The target is a ferredoxin from Pseudomonadota, a small electron-transfer protein of the kind that holds iron-sulfur clusters through cysteines. The binder is a minibinder of 86 residues.

Target sequence: MAFIVGKECNGCKYTVCVDVCPVDAFHEAEKFLVINPDTCISCSVCAPECPVDAIYDEFDLPIKQISYLEINRNFSSLYPVISASKATMVFRK

Starting binder sequence: SLADIRKLKRLMRADVIFRKQFIKDQRDLKILRKLLKKSESKKERKILKQLIKEYEINLKRMPIGMERMKMKVMRQAKIVIKLANQ

Predicted starting complex, target first:
């Protein structure tokens, strides 16, 4: 069980949620963040910190976004870990 | 700076949420174990055993994560205090 970054993160790369992850489960793709589901401990602390409400418990993930389960897993293997927030390139919404 | 103070607030909030989640997951694990003990369905028992295993793995890792969260809070608090003393 894990938390998942959904489609709402696409194009808006706010990284403030990364600072609160105690296990460094976030990976930074080109236009969005993903969570490695094998690293995640489901502590829930990142979800309230997302300015665009893109972070879901996997059991609450909208049916229309079910493909994001595999997107988060696959992109975590392709892109580097991000362990600290960066200056935002997109305005927080 | 205001950014440093906002980050400290986010970390302190996260620390509280993490501790609450730990307690909730411990409670949920106890419930799942009671359900398994009473279950007579082989299919239901298999599902319950898998859920219990996932909770046990996560709960074993949470104390280390909570210590790291506390260290993040302390580290950020020192930054804020240092700036206030300038």
């Amino acid at each position: 069980m894990a938390f998942i970054v959904g489609k709402e993160c696409n194009g808006c790369k706010y990284t403030v949620c990364v600072d609160v992850c105690p296990v460094d489960a976030f990976h930074e793709a080109e236009k969005f963040l993903v969570i490695n589901p094998d690293t995640c401990i489901s502590c829930s602390v990142c979800a309230p910190e997302c300015p665009v409400d893109a972070i879901y418990d996997e059991f609450d993930l909208p049916i229309k976004q079910i493909s994001y389960l595999e997107i988060n897993r696959n992109f975590s293997s392709l892109y580097p870990v991000i362990s600290a927030s960066k200056a935002t390139m997109v305005f927080r919404k | 700076s205001l950014a440093d103070i906002r980050k400290l607030k986010r970390l302190m909030r996260a620390d509280v949420i993490f501790r609450k989640q730990f307690i909730k997951d411990q409670r949920d694990l106890k419930i799942l174990r009671k359900l398994l003990k009473k279950s007579e369905s082989k299919k239901e028992r298999k599902i319950l055993k898998q859920l219990i295993k996932e909770y046990e793995i996560n709960l074993k890792r949470m104390p280390i994560g909570m210590e790291r969260m506390k260290m993040k809070v302390m580290r950020q608090a020192k930054i804020v205090i240092k700036l206030a003393n300038q």

The site poses a mixed chemical problem. Its middle is nonpolar, with target residues V20, P22, I41 and V45 exposed close together and M1 and P48 further out. Acidic residues D19, D24 and E49 lie around this patch, and the loop through T39, C43 and S44 offers polar groups and exposed backbone. A binder therefore has to cover a greasy surface while answering negative charge at its edge. The starting design does this with two helices. Helix 1 supplies K7, R10, L11, R13, A14, I17, F18 and Q21; helix 2 supplies Y55, N58, R61, R68 and M69.

All structures and all binding outcomes here are computed by a model that scores predicted interfaces; none is measured. Each variant is compared with the reference, meaning the best design so far, which at first is the starting design.

Variant 1: R61M

The R61M variant is set against the reference, and its predicted binding to the target is indistinguishable. Binder residue R61, on helix 2, packs on target I41 and hydrogen-bonds to the backbone of target T39. M61 gives up that hydrogen bond but still packs on I41. The retained nonpolar contact probably offsets the lost polar one. The reference stays as it is.

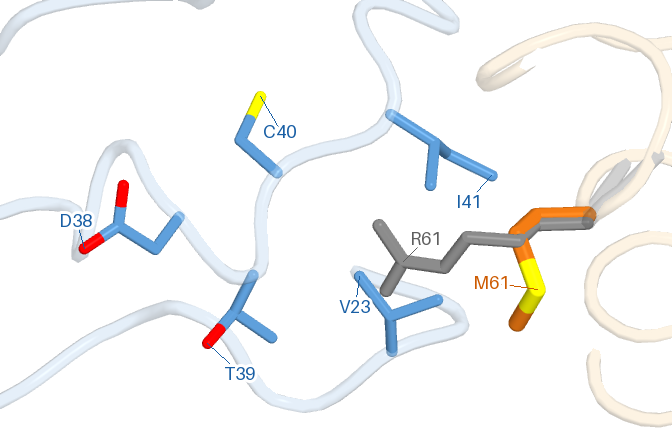
Close-up of R61M with target residues V23, D38, T39, C40 and I41 in blue, the old side chain in gray and the new one in orange. Each close-up shows one of several predicted models, with close polar atoms joined by dashes; the description keeps to bonds found in a majority of the models.

Variant 2: R10H, Q21N, E54D, N58D

For the binder carrying R10H, Q21N, E54D and N58D, association with the target is predicted to be disfavored relative to the reference, which is kept. On helix 1, R10 packs on target V16 and E49 and forms a salt bridge with D19; H10 keeps the packing and hydrogen-bonds to E49, but loses the salt bridge. N21 keeps the hydrogen bond to S44 that Q21 makes, and adds one to the backbone of C43. On helix 2, D54 packs on M1, which E54 only grazes, and D58 still packs on I41 as N58 does. The lost charge pairing with D19 may contribute, but the four mutations are not separated.

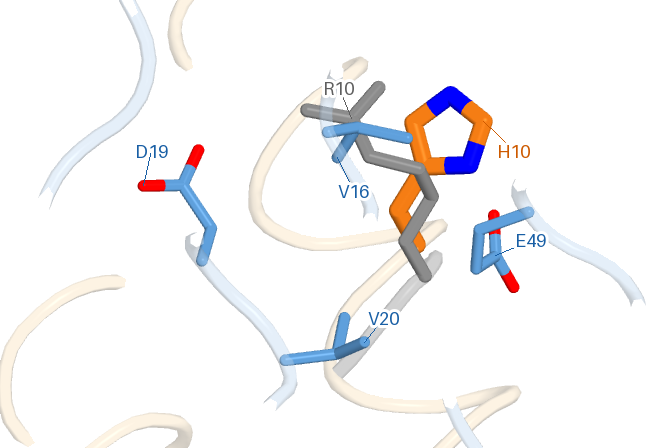
Close-up of R10H, with target residues V16, D19, V20 and E49.

Variant 3: L11A

The L11A mutation is predicted to compromise affinity for the target. L11 sits on helix 1 and packs on target V20; A11 has no steady contact with the target at all. One turn earlier, K7 also loses its packing and its salt bridge with target D19. The likely reason is size: alanine is too short to fill the space leucine occupies against V20. The reference carries forward with L11.

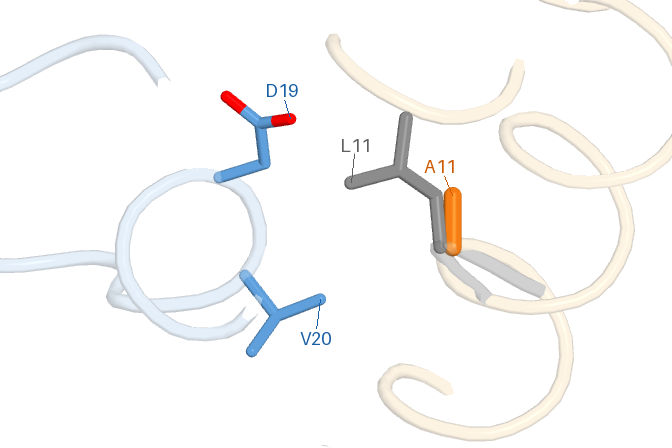
Close-up of L11A, with target residues D19 and V20.

Variant 4: Q21T

The Q21T variant is set against the reference, and the model finds the two indistinguishable in binding. Q21, on helix 1, packs on target C43 and hydrogen-bonds to S44. T21 does both and also hydrogen-bonds to the backbone of C43. Threonine is shorter but still polar, which is probably enough to serve this part of the loop. The extra hydrogen bond brings no predicted gain, and Q21 remains in the reference.

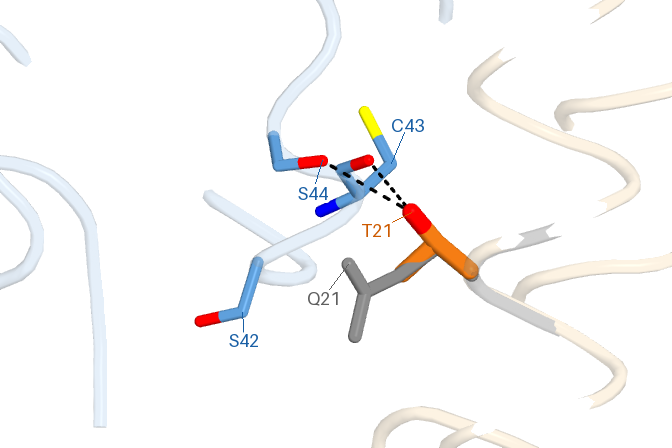
Close-up of Q21T, with target residues S42, C43 and S44.

Variant 5: R13F

For the binder carrying R13F, association with the target is predicted to be disfavored relative to the reference, so R13 is retained. R13, on helix 1, forms a salt bridge with target E49. F13 cannot, and makes only a marginal contact with P48. Binder R10 partly compensates with a new salt bridge to E49 and a hydrogen bond to the backbone of target V16, but R68 on helix 2 loses its contacts with P22 and D24. The simplest inference is that an uncharged ring is a poor substitute for a positive charge facing E49.

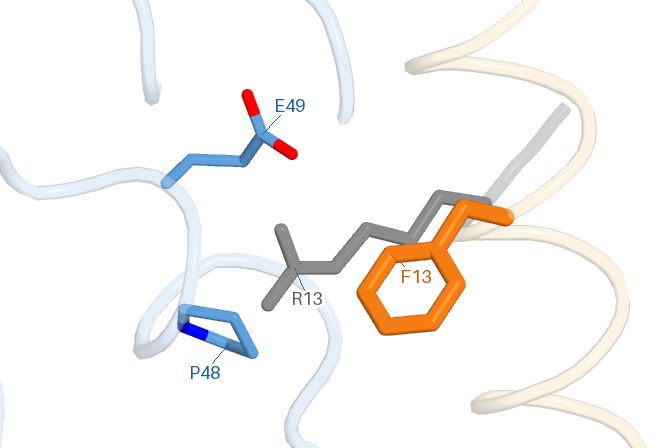
Close-up of R13F, with target residues P48 and E49.

Variant 6: A14M

The A14M mutation is predicted to compromise affinity for the target severely. A14 lies on the face of helix 1 that meets the target, where its small side chain packs on V20 and V45. With M14 the model no longer settles on a trustworthy placement of the binder, so there are no new contacts to interpret. Methionine is much bulkier than alanine, and there is probably too little room for it between the helix and these two valines. A14 stays in the reference.

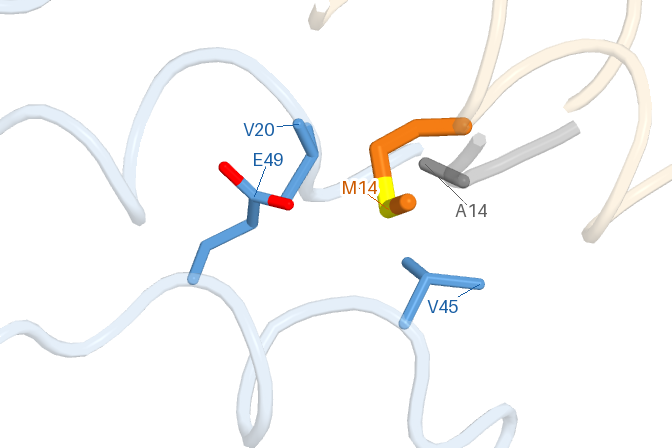
Close-up of A14M, with target residues V20, V45 and E49.

Variant 7: I17V

The I17V variant is set against the reference, and its predicted binding is indistinguishable. I17, on helix 1, packs on target V45, and V17 does the same. Nearby, binder Q21 gains packing on S44. Valine is only slightly smaller than isoleucine and equally nonpolar, which plausibly explains why little changes. I17 is the residue carried forward.

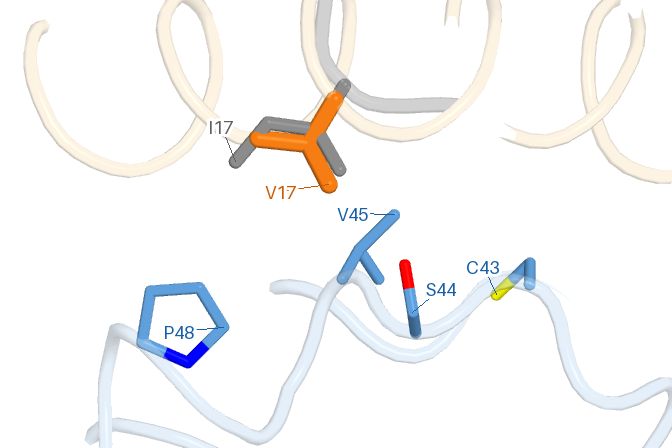
Close-up of I17V, with target residues C43, S44, V45 and P48.

Variant 8: M62H

For the binder carrying M62H, association with the target is predicted to be strongly disfavored relative to the reference, which does not change. M62, on helix 2, lies at the margin of contact with target I41, S42 and C43; H62 comes near I41 alone. Elsewhere, R61 gains packing on T39 and K72 gains a salt bridge with D24, while Q21 loses its hydrogen bond to S44. Placing a more polar ring beside I41 may be unfavorable, but these modest shifts do not fully account for so large a drop.

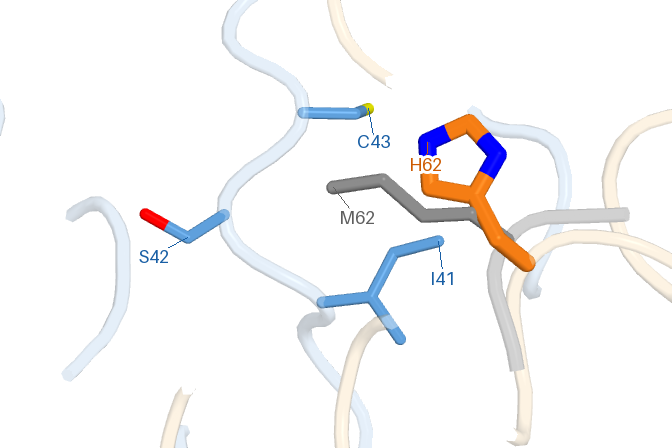
Close-up of M62H, with target residues I41, S42 and C43.

Variant 9: G65A

The G65A mutation is predicted to boost affinity for the target. G65, on helix 2, has no side chain to offer and only skims target P22. A65 packs on P22. The added methyl group probably improves the cover over this nonpolar residue. This variant becomes the new reference, so the mutations that follow are made on a binder with A65.

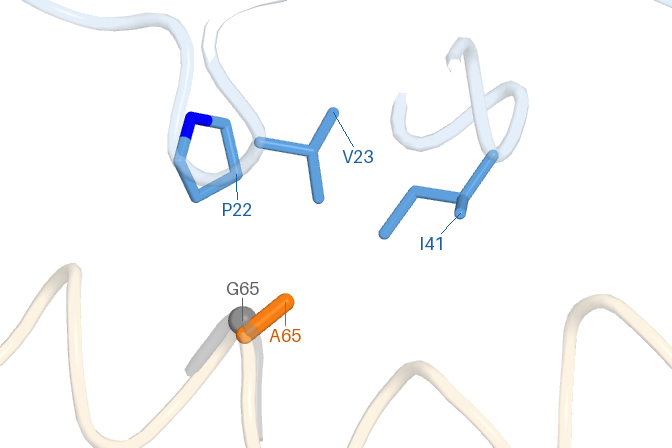
Close-up of G65A, with target residues P22, V23 and I41.

Variant 10: F18L

The F18L variant is set against the reference, and its binding to the target is predicted to be indistinguishable. F18, on helix 1, packs on four target residues: P22, I41, C43 and V45. L18 keeps P22 and C43 but loses I41 and V45. Leucine is smaller yet still nonpolar, and that character seems to matter more here than the number of residues touched. The reference keeps F18.

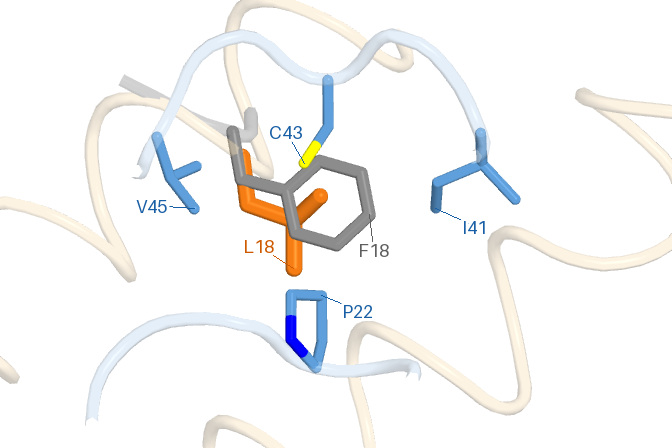
Close-up of F18L, with target residues P22, I41, C43 and V45.

Variant 11: K7R, R10A, R13K, A65E

For the binder carrying K7R, R10A, R13K and A65E, association with the target is predicted to be strongly disfavored relative to the reference, which is retained. On helix 1, R7 and K13 preserve the salt bridges of K7 with D19 and R13 with E49. A10 still packs on target V16, but loses R10's packing on E49 and its salt bridge with D19. On helix 2, E65 leaves P22 for V23 and I41, and K72 hydrogen-bonds to the backbone of C21. Losing a positive charge and adding a negative one near an acidic surface is a plausible cause, though the four mutations cannot be ranked.

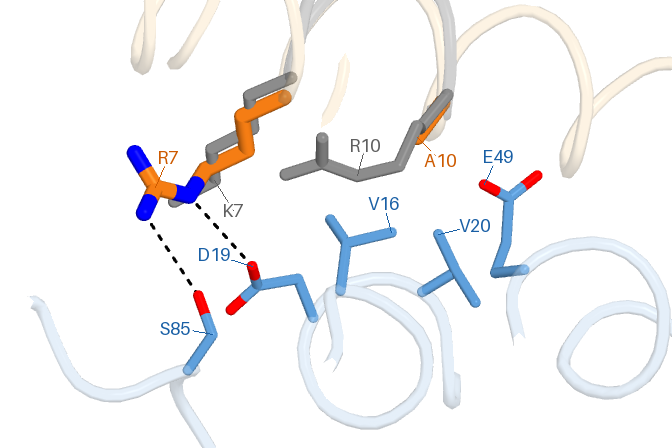
Close-up of R10A and K7R, with target residues V16, D19, V20, E49 and S85.

Variant 12: F18Y

The F18Y mutation is predicted to compromise affinity for the target severely. Y18 still packs on P22, I41 and V45, and of the contacts made by F18 only the one with C43 is lost. Tyrosine differs from phenylalanine by one hydroxyl, so the likely problem is a polar group brought into a nonpolar pocket. This agrees with L18, which makes fewer contacts but is tolerated. F18 stays in the reference.

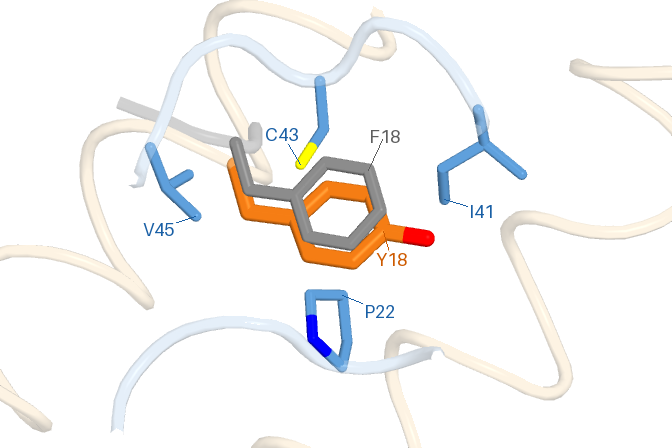
Close-up of F18Y, with target residues P22, I41, C43 and V45.

Variant 13: L32Y

The L32Y variant is set against the reference, and its predicted binding is indistinguishable. L32 is toward the far end of helix 1 and has no steady contact with the target; neither does Y32. The one recorded change is elsewhere, where binder E54 now packs on target M1. A position this far from the interface probably has little direct influence on it. The reference is unchanged.

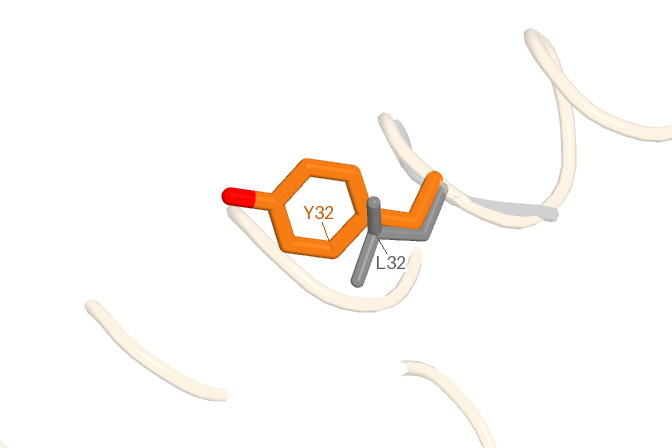
Close-up of L32Y, where no target residue is near enough to be drawn.

Variant 14: R68K

For the binder carrying R68K, association with the target is predicted to be on par with the reference, which keeps R68. On helix 2, R68 hydrogen-bonds to the backbone of target P22 and forms a salt bridge with D24. K68 keeps the salt bridge and packs on P22 in place of the hydrogen bond. Both side chains are positively charged, which is probably what lets one replace the other beside D24.

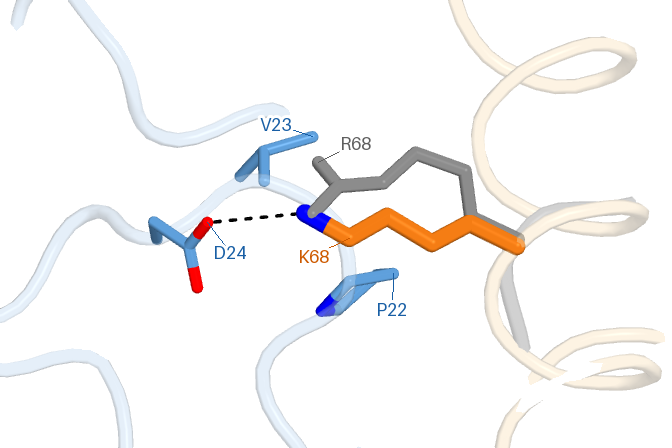
Close-up of R68K, with target residues P22, V23 and D24.

Variant 15: L11Y, R13K, A65I, R68P

Together, the L11Y, R13K, A65I and R68P mutations are predicted to compromise affinity for the target severely. In the reference, L11 packs on V20, R13 pairs with E49, A65 packs on P22, and R68 engages P22 and D24. The variant has no reliable modelled placement, so none of the four new side chains can be assigned a contact. Proline commonly disrupts helices, and P68 falls within helix 2, but its share of the loss is not isolated. The reference stands.

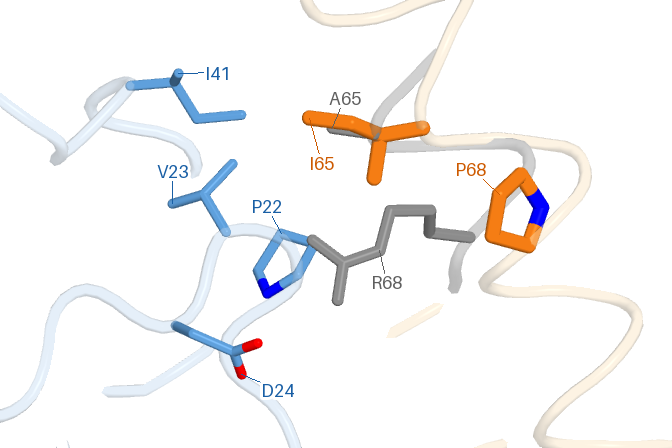
Close-up of A65I and R68P, with target residues P22, V23, D24 and I41.

Variant 16: V16P, I31R, I47Y, K72M

The variant carrying V16P, I31R, I47Y and K72M is set against the reference, and its predicted binding to the target is superior. Binder positions 16 and 31 on helix 1 and 47 on helix 2 have no steady target contact before or after. K72, on helix 2, hydrogen-bonds to the backbone of D19; M72 instead packs on V20 and P22. E54 gains packing on M1, and M69 loses its packing on V20. Added nonpolar cover from M72 is a reasonable explanation, but the gain belongs to the set. All four mutations enter the new reference.

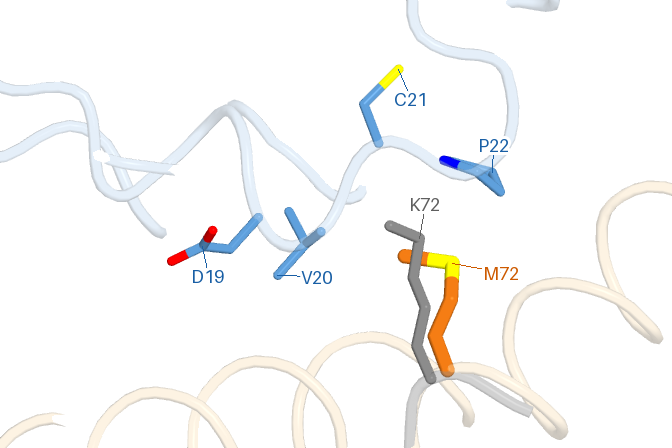
Close-up of K72M, with target residues D19, V20, C21 and P22.

Variant 17: R13L, Q21F, D25S, E54F

For the binder carrying R13L, Q21F, D25S and E54F, association with the target is predicted to be strongly disfavored relative to the reference, which remains in place. There, R13 pairs with E49, Q21 packs on C43 and hydrogen-bonds to S44, D25 lies at the edge of contact with S42, and E54 packs on M1 and hydrogen-bonds to its backbone. The variant has no dependable predicted pose, so its contacts are unknown. Replacing charged and polar side chains at four positions may remove too many polar interactions at once; which replacement matters most is unresolved.

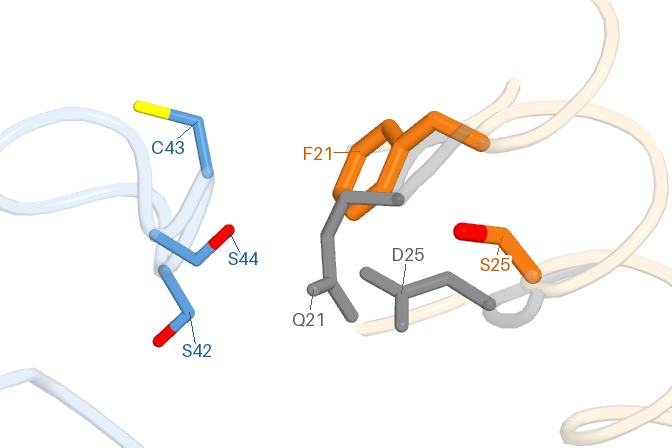
Close-up of Q21F and D25S, with the variant laid onto the earlier design's pose and target residues S42, C43 and S44 drawn.

The best design overall is therefore the one from variant 16, which also carries G65A. It is predicted to bind far better than the starting design, and its modelled interface is confident.

Final binder sequence: SLADIRKLKRLMRADPIFRKQFIKDQRDLKRLRKLLKKSESKKERKYLKQLIKEYEINLKRMPIAMERMKMMVMRQAKIVIKLANQ

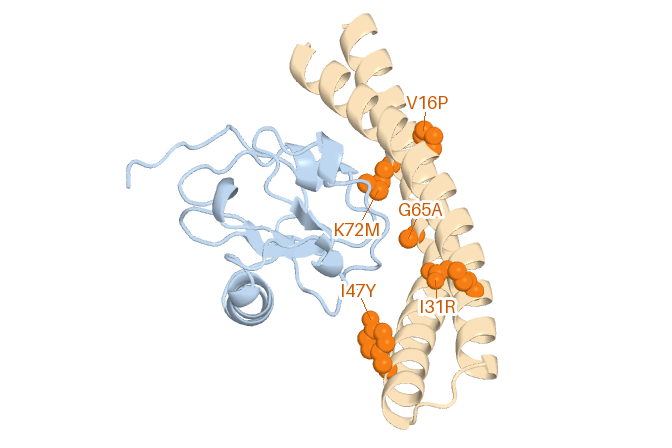
The whole final complex, with the target in pale blue, the binder in pale orange and the side chains that differ from the start as orange spheres.

What this target wants from a binder

The predictions favor a nonpolar core of binder side chains fitted to target V20, P22, I41 and V45. Position 11 needs more bulk than alanine, and leucine serves. Position 14 needs a small residue; methionine is to be avoided. Position 17 accepts isoleucine or valine. Position 18 accepts phenylalanine or leucine but not tyrosine, so a nonpolar side chain matters more than a ring. On helix 2, alanine is favored over glycine at 65, and methionine over histidine at 62. Glutamate and isoleucine at 65 appear only in losing combinations, so neither is judged alone. Methionine at 72 comes with a gain, but shares it with three other mutations.

Around that core, the predictions favor positive charge facing the target's acids. At position 13, arginine opposite E49 is preferred to phenylalanine; lysine keeps the salt bridge in one model but is never tested alone. K7 and R10 both pair with D19, and the sets that replace R10 do poorly, though other mutations accompany it each time. At 68, arginine and lysine are equally acceptable near D24.

Polar contacts with the loop leave some freedom. Threonine can replace glutamine at 21, and methionine can replace arginine at 61. The main things to avoid are excess bulk at 14, a hydroxyl at 18 and the loss of positive charge at 13.